A binder for this site on arsenate reductase from Actinomycetes has to fit a largely helical surface crowded with charge. Glutamates and aspartates, with a few arginines among them, surround a small nonpolar patch of proline, leucine and alanine. Covering such a patch strips water from the charged groups nearby, which then need other partners. All effects on binding described here are computed, as are the structures, and none is measured.

Target sequence: MEWAPAECTLPTEERPLRTAEFDELFASALRGLERVGPTHLRLILEGGEQAEQTARDLATRETGCCSFFSFTCTPGGEGLALDIEVPAVHVKVLDGLAVRAIEAAPRIAS

Starting design, a 79-residue minibinder: PQAAERARMEARAQRAAPPAIEQSRVLIKVMRKDPPRAQTPRIRKLRRNLIRRTRILLRQIDPSSENARGLRQVLRRLQ

The predicted pose of the binder on its target:
Amino acid sequence: MEWAPAECTLPTEERPLRTAEFDELFASALRGLERVGPTHLRLILEGGEQAEQTARDLATRETGCCSFFSFTCTPGGEGLALDIEVPAVHVKVLDGLAVRAIEAAPRIAS
Amino acid sequence: PQAAERARMEARAQRAAPPAIEQSRVLIKVMRKDPPRAQTPRIRKLRRNLIRRTRILLRQIDPSSENARGLRQVLRRLQ
């Protein structure tokens, strides 16, 4: 599944590695997922220093190569909320990411 | 009910195997082409995580399947 469009600057041959980093985050920490709107996906991750650091690091690197992503990490009592937003033109990219999250963390699938 | 649940778990694992194999093959290529990069914390973490994920998938899928063969191949190269 390809969820990074051509305008992302990450070399194509390394896209599977970035996908692997997201898959690991989802498999190990994803507790909930909500599509807040067509351009807004919210992930609830397990709290804790390591999960938060991993999520922030990954978000920073992804924004660095695909600048149309906006990631906001908000710690809270329920864990870590990771809000992901894209411009309307990139809604399909967000759709792909949501599919990857569901596939990697099957206990949250409907 | 338990047999149906195990079948669903295996089907999900079988869907997850091809991406894990691809990700592992790319990582193996990167590590071979750039040995200093292979020692960086990020690449070492990816390697550990893919080893762990590959082992989990192998426990969940039919060991005679093509995907199991592929997973064993990349696991040997990652370890």

In the starting model, binder helix 1 crosses target P16, L17 and A20 and extends toward target E103 and P106. Helix 2 reaches target E14, while helix 3 faces target E21, E24 and R61. Each variant is built on the running best, initially the starting design, and compared with it.

R42K, in binder helix 3, is predicted to be very harmful. The arginine forms a salt bridge with target E21 and lies against target R61, despite their shared charge. With lysine, the binder cannot be placed reliably on the target. Since the positive charge is retained, the position probably depends on the reach or the flat, hydrogen-bonding guanidinium group of arginine.

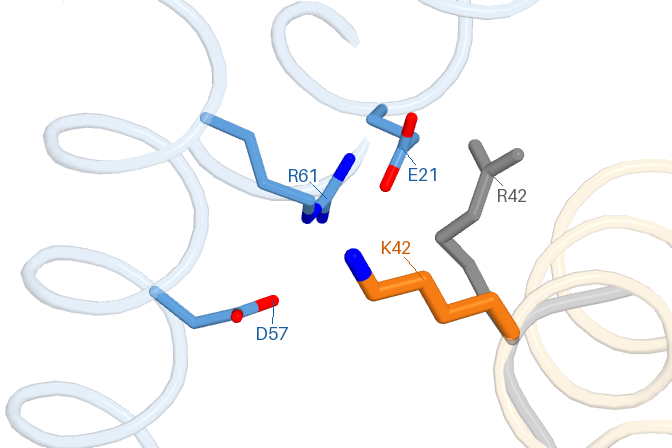
R42K laid onto the earlier design's pose, with the old side chain in gray, the new one in orange, and target E21, D57 and R61 in blue. Only one of the repeated predictions is pictured each time, with dashes for its possible hydrogen bonds; the description keeps to bonds found in a majority of the models.

A16M, in helix 1, is predicted to bind better and becomes the running best. Alanine makes no lasting contact with the target, whereas methionine rests against target E103. Binder R12 also gains a hydrogen bond to the backbone of that glutamate. The longer, flexible side chain plausibly fills a gap, since even a glutamate offers nonpolar carbons to lean on.

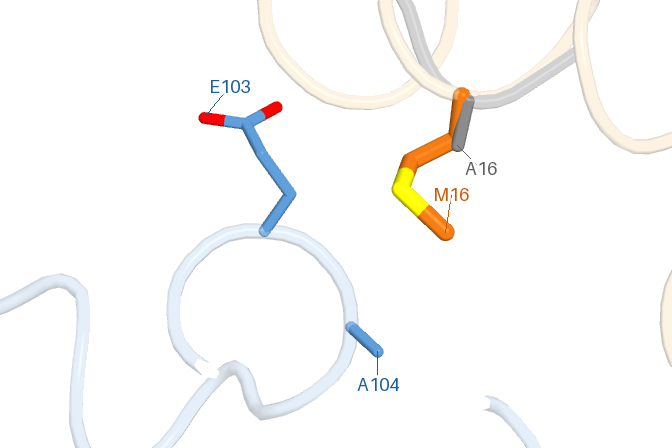
A16M beside target E103 and A104.

I43L, in helix 3, is predicted to be harmless but brings no gain, so isoleucine stays. Isoleucine has no consistent target contact, and leucine only grazes target L17. That target leucine gains a contact with binder L46 and loses one with binder L27, an exchange that may leave it about equally well covered.

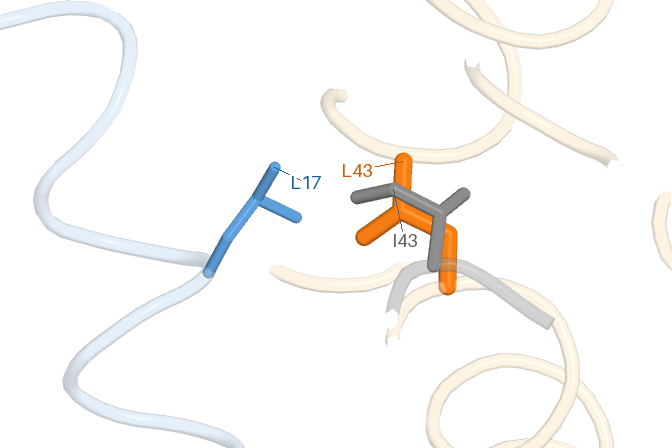
I43L and target L17.

With R42D, the design is predicted to bind far worse. The arginine's contacts with target E21 and R61 give way to a different pose, in which the aspartate forms a salt bridge with target R31. A short acidic side chain is probably a poor neighbor for target E21, and like lysine it lacks the guanidinium group. A new salt bridge need not mean a better interface.

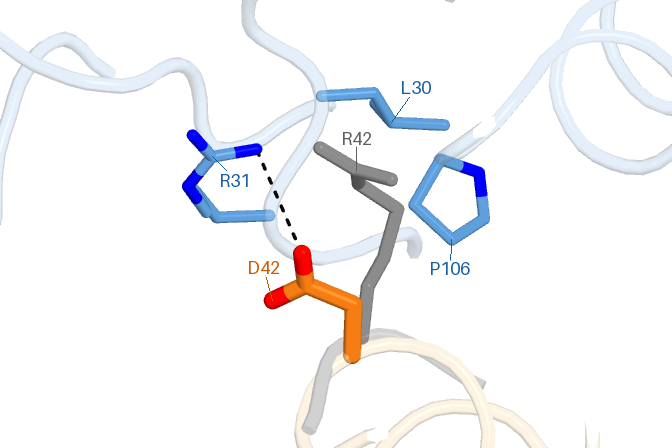
R42D with the old binder laid onto the new pose, showing target L30, R31 and P106.

R53D, farther along helix 3, is predicted to be strongly harmful. In the running best, this arginine forms a salt bridge with target E24. Aspartate puts a negative charge beside the same carboxylate, presumably turning attraction into repulsion. The effects spread across the interface, as binder P19 loses its packing against target R100 and binder R42 its packing against target R61.

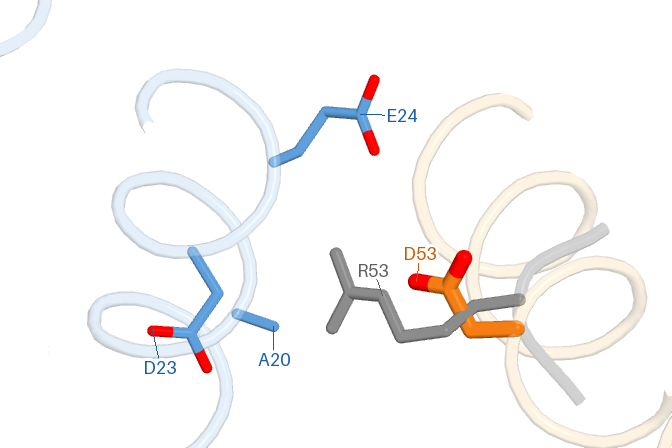
R53D near target A20, D23 and E24.

The helix 1 pair M16R+R25E is predicted to bind much worse. Beforehand, the methionine lies against target E103 and binder R25 has no stable partner on the target. Afterward, the modelled complex is too uncertain to interpret. Losing the methionine packing or adding an acid opposite an acidic surface could each matter, but this variant cannot separate them.

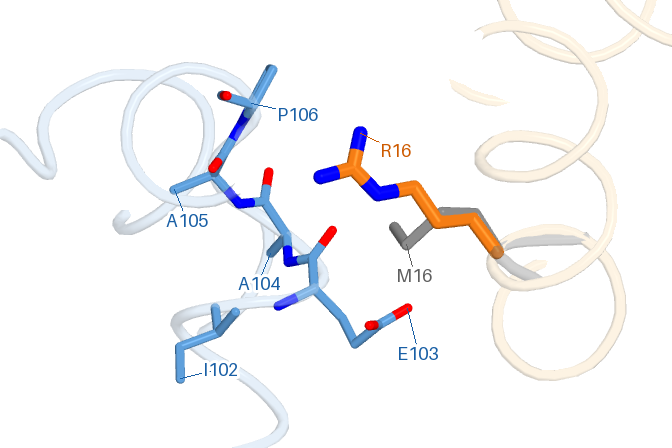
M16R laid onto the earlier design's pose, with target I102, E103, A104, A105 and P106.

Q23F, in helix 1, is predicted to be very harmful. The glutamine does two jobs, fitting against target P16 and A20 while hydrogen bonding to target D23. The phenylalanine variant has no dependable binding arrangement. Its ring cannot supply that hydrogen bond and may also be too bulky for a place so close to the target helix.

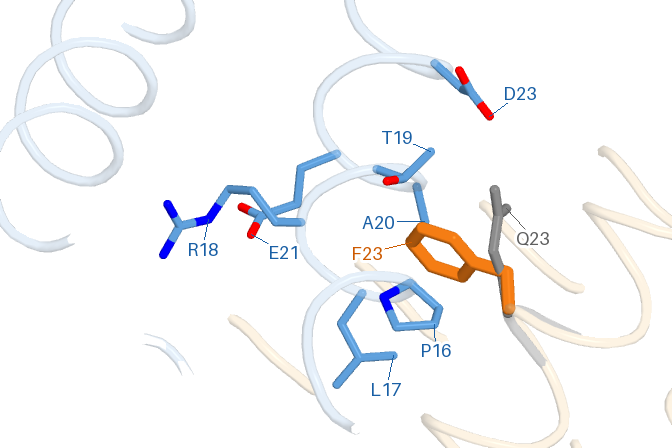
Q23F laid onto the earlier design's pose, among target residues including P16, T19, A20 and D23.

Predicted binding is far worse for L46N, in helix 3. The leucine sits against target A20 and E21, at the border between the nonpolar patch and its acidic surroundings. With asparagine, no trustworthy placement emerges. A likely explanation is that the shorter, polar side chain covers less nonpolar surface and is more costly to remove from water.

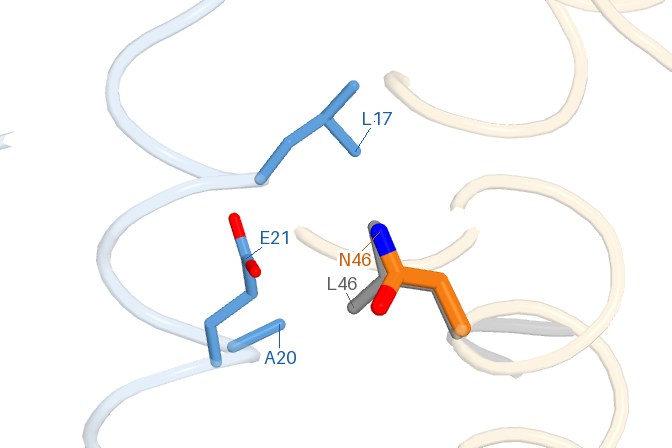
L46N laid onto the earlier design's pose, with target L17, A20 and E21.

Q23L+K45R is predicted to bind much worse. It replaces the glutamine that engages target P16, A20 and D23, along with a helix 3 lysine that only brushes target T54. The resulting pose is too doubtful to supply new contacts. Leucine, like phenylalanine, cannot hydrogen bond to target D23, which makes Q23L a plausible cause, although neither change is tested alone.

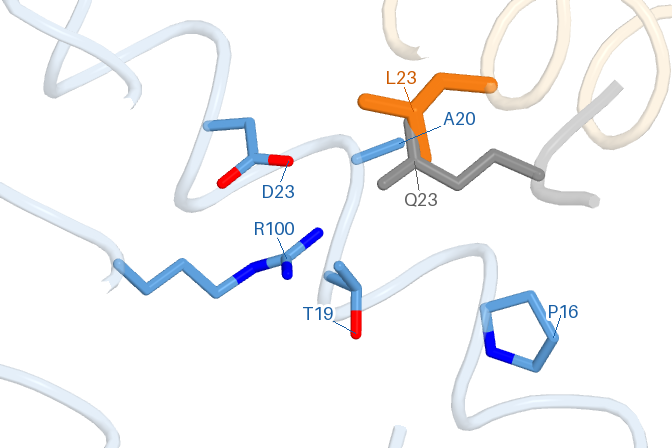
Q23L with target P16, T19, A20, D23 and R100.

V26W, in helix 1, is predicted to be highly harmful. Like valine, tryptophan contacts target P16 and L17, and it adds a hydrogen bond to the backbone of target E13. However, binder E22, L27 and L46 lose their contacts with target P16, L17 and E21, respectively. Binder R42 now touches target L17 and comes near the like charge of target R18. The large ring seems to win its hydrogen bond at the expense of the surrounding fit.

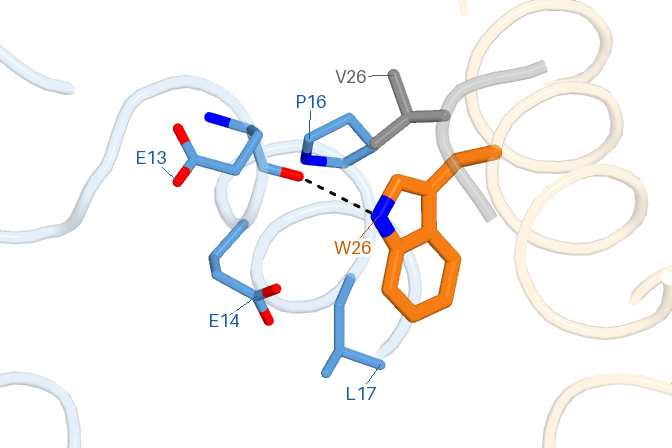
V26W beside target E13, E14, P16 and L17.

K45Q+N49A, both in helix 3, is predicted to be helpful, and the pair joins A16M in the running best. Glutamine gives up the lysine's faint contact with target T54, while alanine rests against target E24 as asparagine did. These contacts do not explain the gain. Alanine favors a helix more than asparagine does, which may contribute, but the credit belongs to the two changes together.

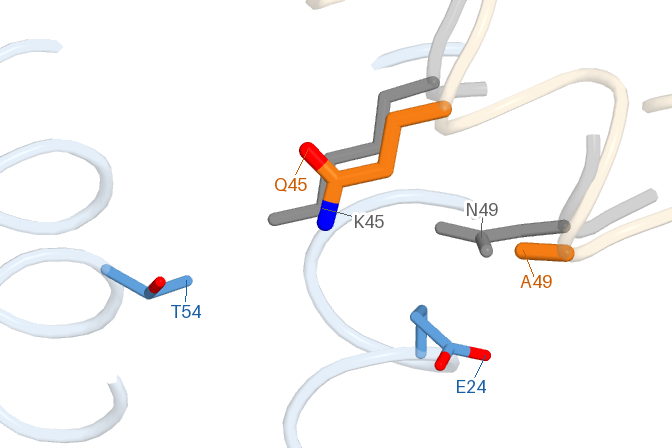
K45Q+N49A with target E24 and T54.

For L27A+R37V, the prediction is far worse binding. Binder L27, in helix 1, covers target L17, and binder R37, in helix 2, forms a salt bridge with target E14. Once both are replaced, the binder's position becomes uncertain. The variant trims a nonpolar contact and removes a charge partner at once, so either loss, or both, could be responsible.

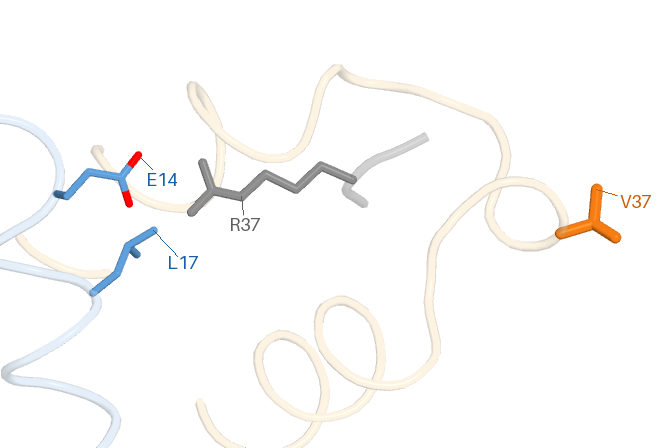
R37V laid onto the earlier design's pose, with target E14 and L17.

M16Y is predicted to be strongly harmful. In the running best, the methionine lies against target E103 and A104. Tyrosine instead contacts target D23 and hydrogen bonds to it, and binder P19 parts from target R100. The rigid ring apparently cannot settle where the flexible methionine does, and its new interaction does not seem to compensate.

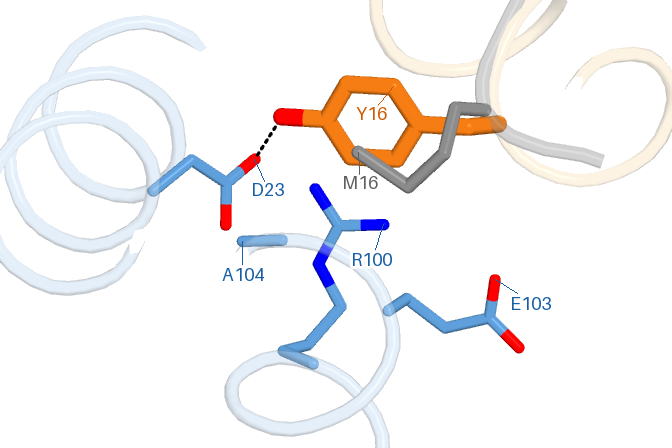
M16Y with target D23, R100, E103 and A104.

V26A is predicted to bind better and is carried into the running best. Alanine keeps the valine's contacts with target P16 and L17, while binder M16 loses its contact with target A104, so the contacts alone show no clear advantage. Taken with V26W, the result suggests that space is tight here. A methyl group may be enough to meet the patch, and alanine also suits a helix better than branched valine.

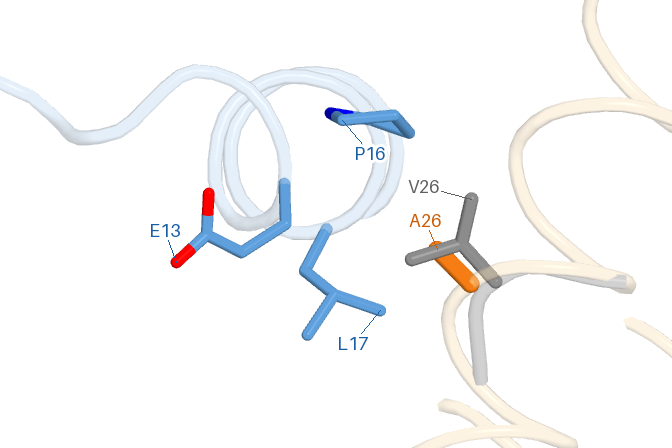
V26A beside target E13, P16 and L17.

R53K leaves predicted binding about the same, and the running best keeps arginine. The arginine now forms salt bridges with both target D23 and E24. Lysine retains the one to D23, and binder L46 picks up a contact with target L17. Set against R53D, this suggests that position 53 mainly needs a positive charge and is less particular about its shape than position 42.

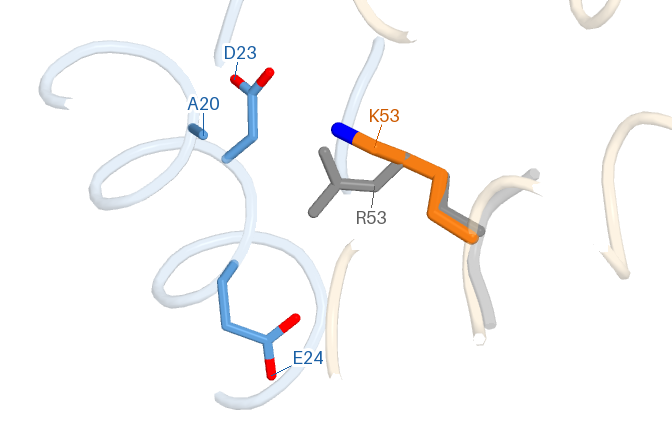
R53K near target A20, D23 and E24.

I21L, in helix 1, is predicted to be neutral and is not kept. Neither isoleucine nor leucine makes a persistent contact with the target. Exchanging similar nonpolar side chains away from the interface probably leaves the binding surface much as it was.

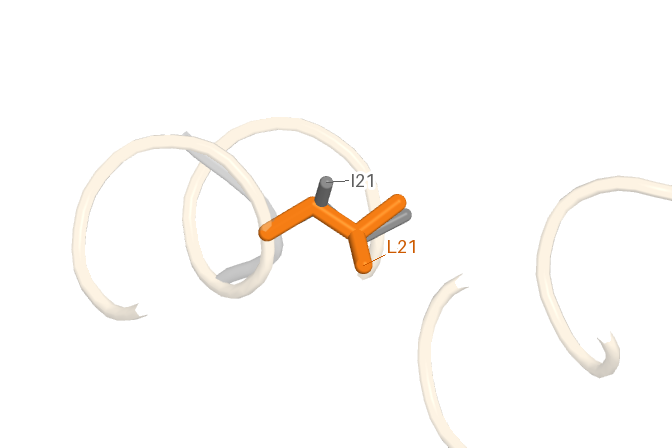
I21L, with no target residue close enough to be drawn.

The best design overall is A16M+V26A+K45Q+N49A. It is predicted to bind far better than the starting design, and its modelled interface is well defined.

Final sequence: PQAAERARMEARAQRMAPPAIEQSRALIKVMRKDPPRAQTPRIRQLRRALIRRTRILLRQIDPSSENARGLRQVLRRLQ

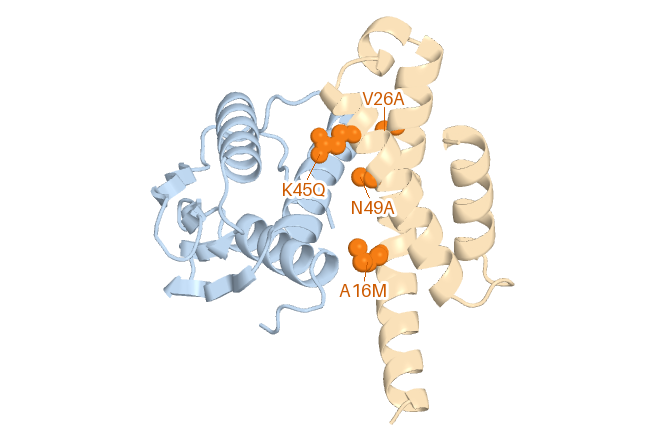
The whole final complex, with the target in pale blue, the binder in pale orange and the side chains that differ from the start as orange spheres.

The predictions favor a binder that fits closely over target P16, L17 and A20 and meets the surrounding acids with positive side chains. At the center, they favor a small residue at binder position 26, leucine at 46, and glutamine at 23, which combines packing with a hydrogen bond to target D23. Toward target E103, a flexible methionine at binder position 16 is preferred to alanine or tyrosine, with binder R12 and R15 supplying polar contacts alongside it.

On helix 3, the predictions call for arginine at position 42, which pairs with target E21 and D57 in the final model, and for either arginine or lysine at 53, facing target D23 and E24. Binder Q45 and A49 are favored as a pair, and the case for keeping binder L27 and R37 likewise rests on a joint change. Positions 21 and 43 of the binder accept either isoleucine or leucine. The changes predicted to be worth avoiding are acids at 42 or 53, lysine at 42, asparagine at 46, and the bulky aromatic rings tried at 16, 23 and 26, even where they offer a new hydrogen bond.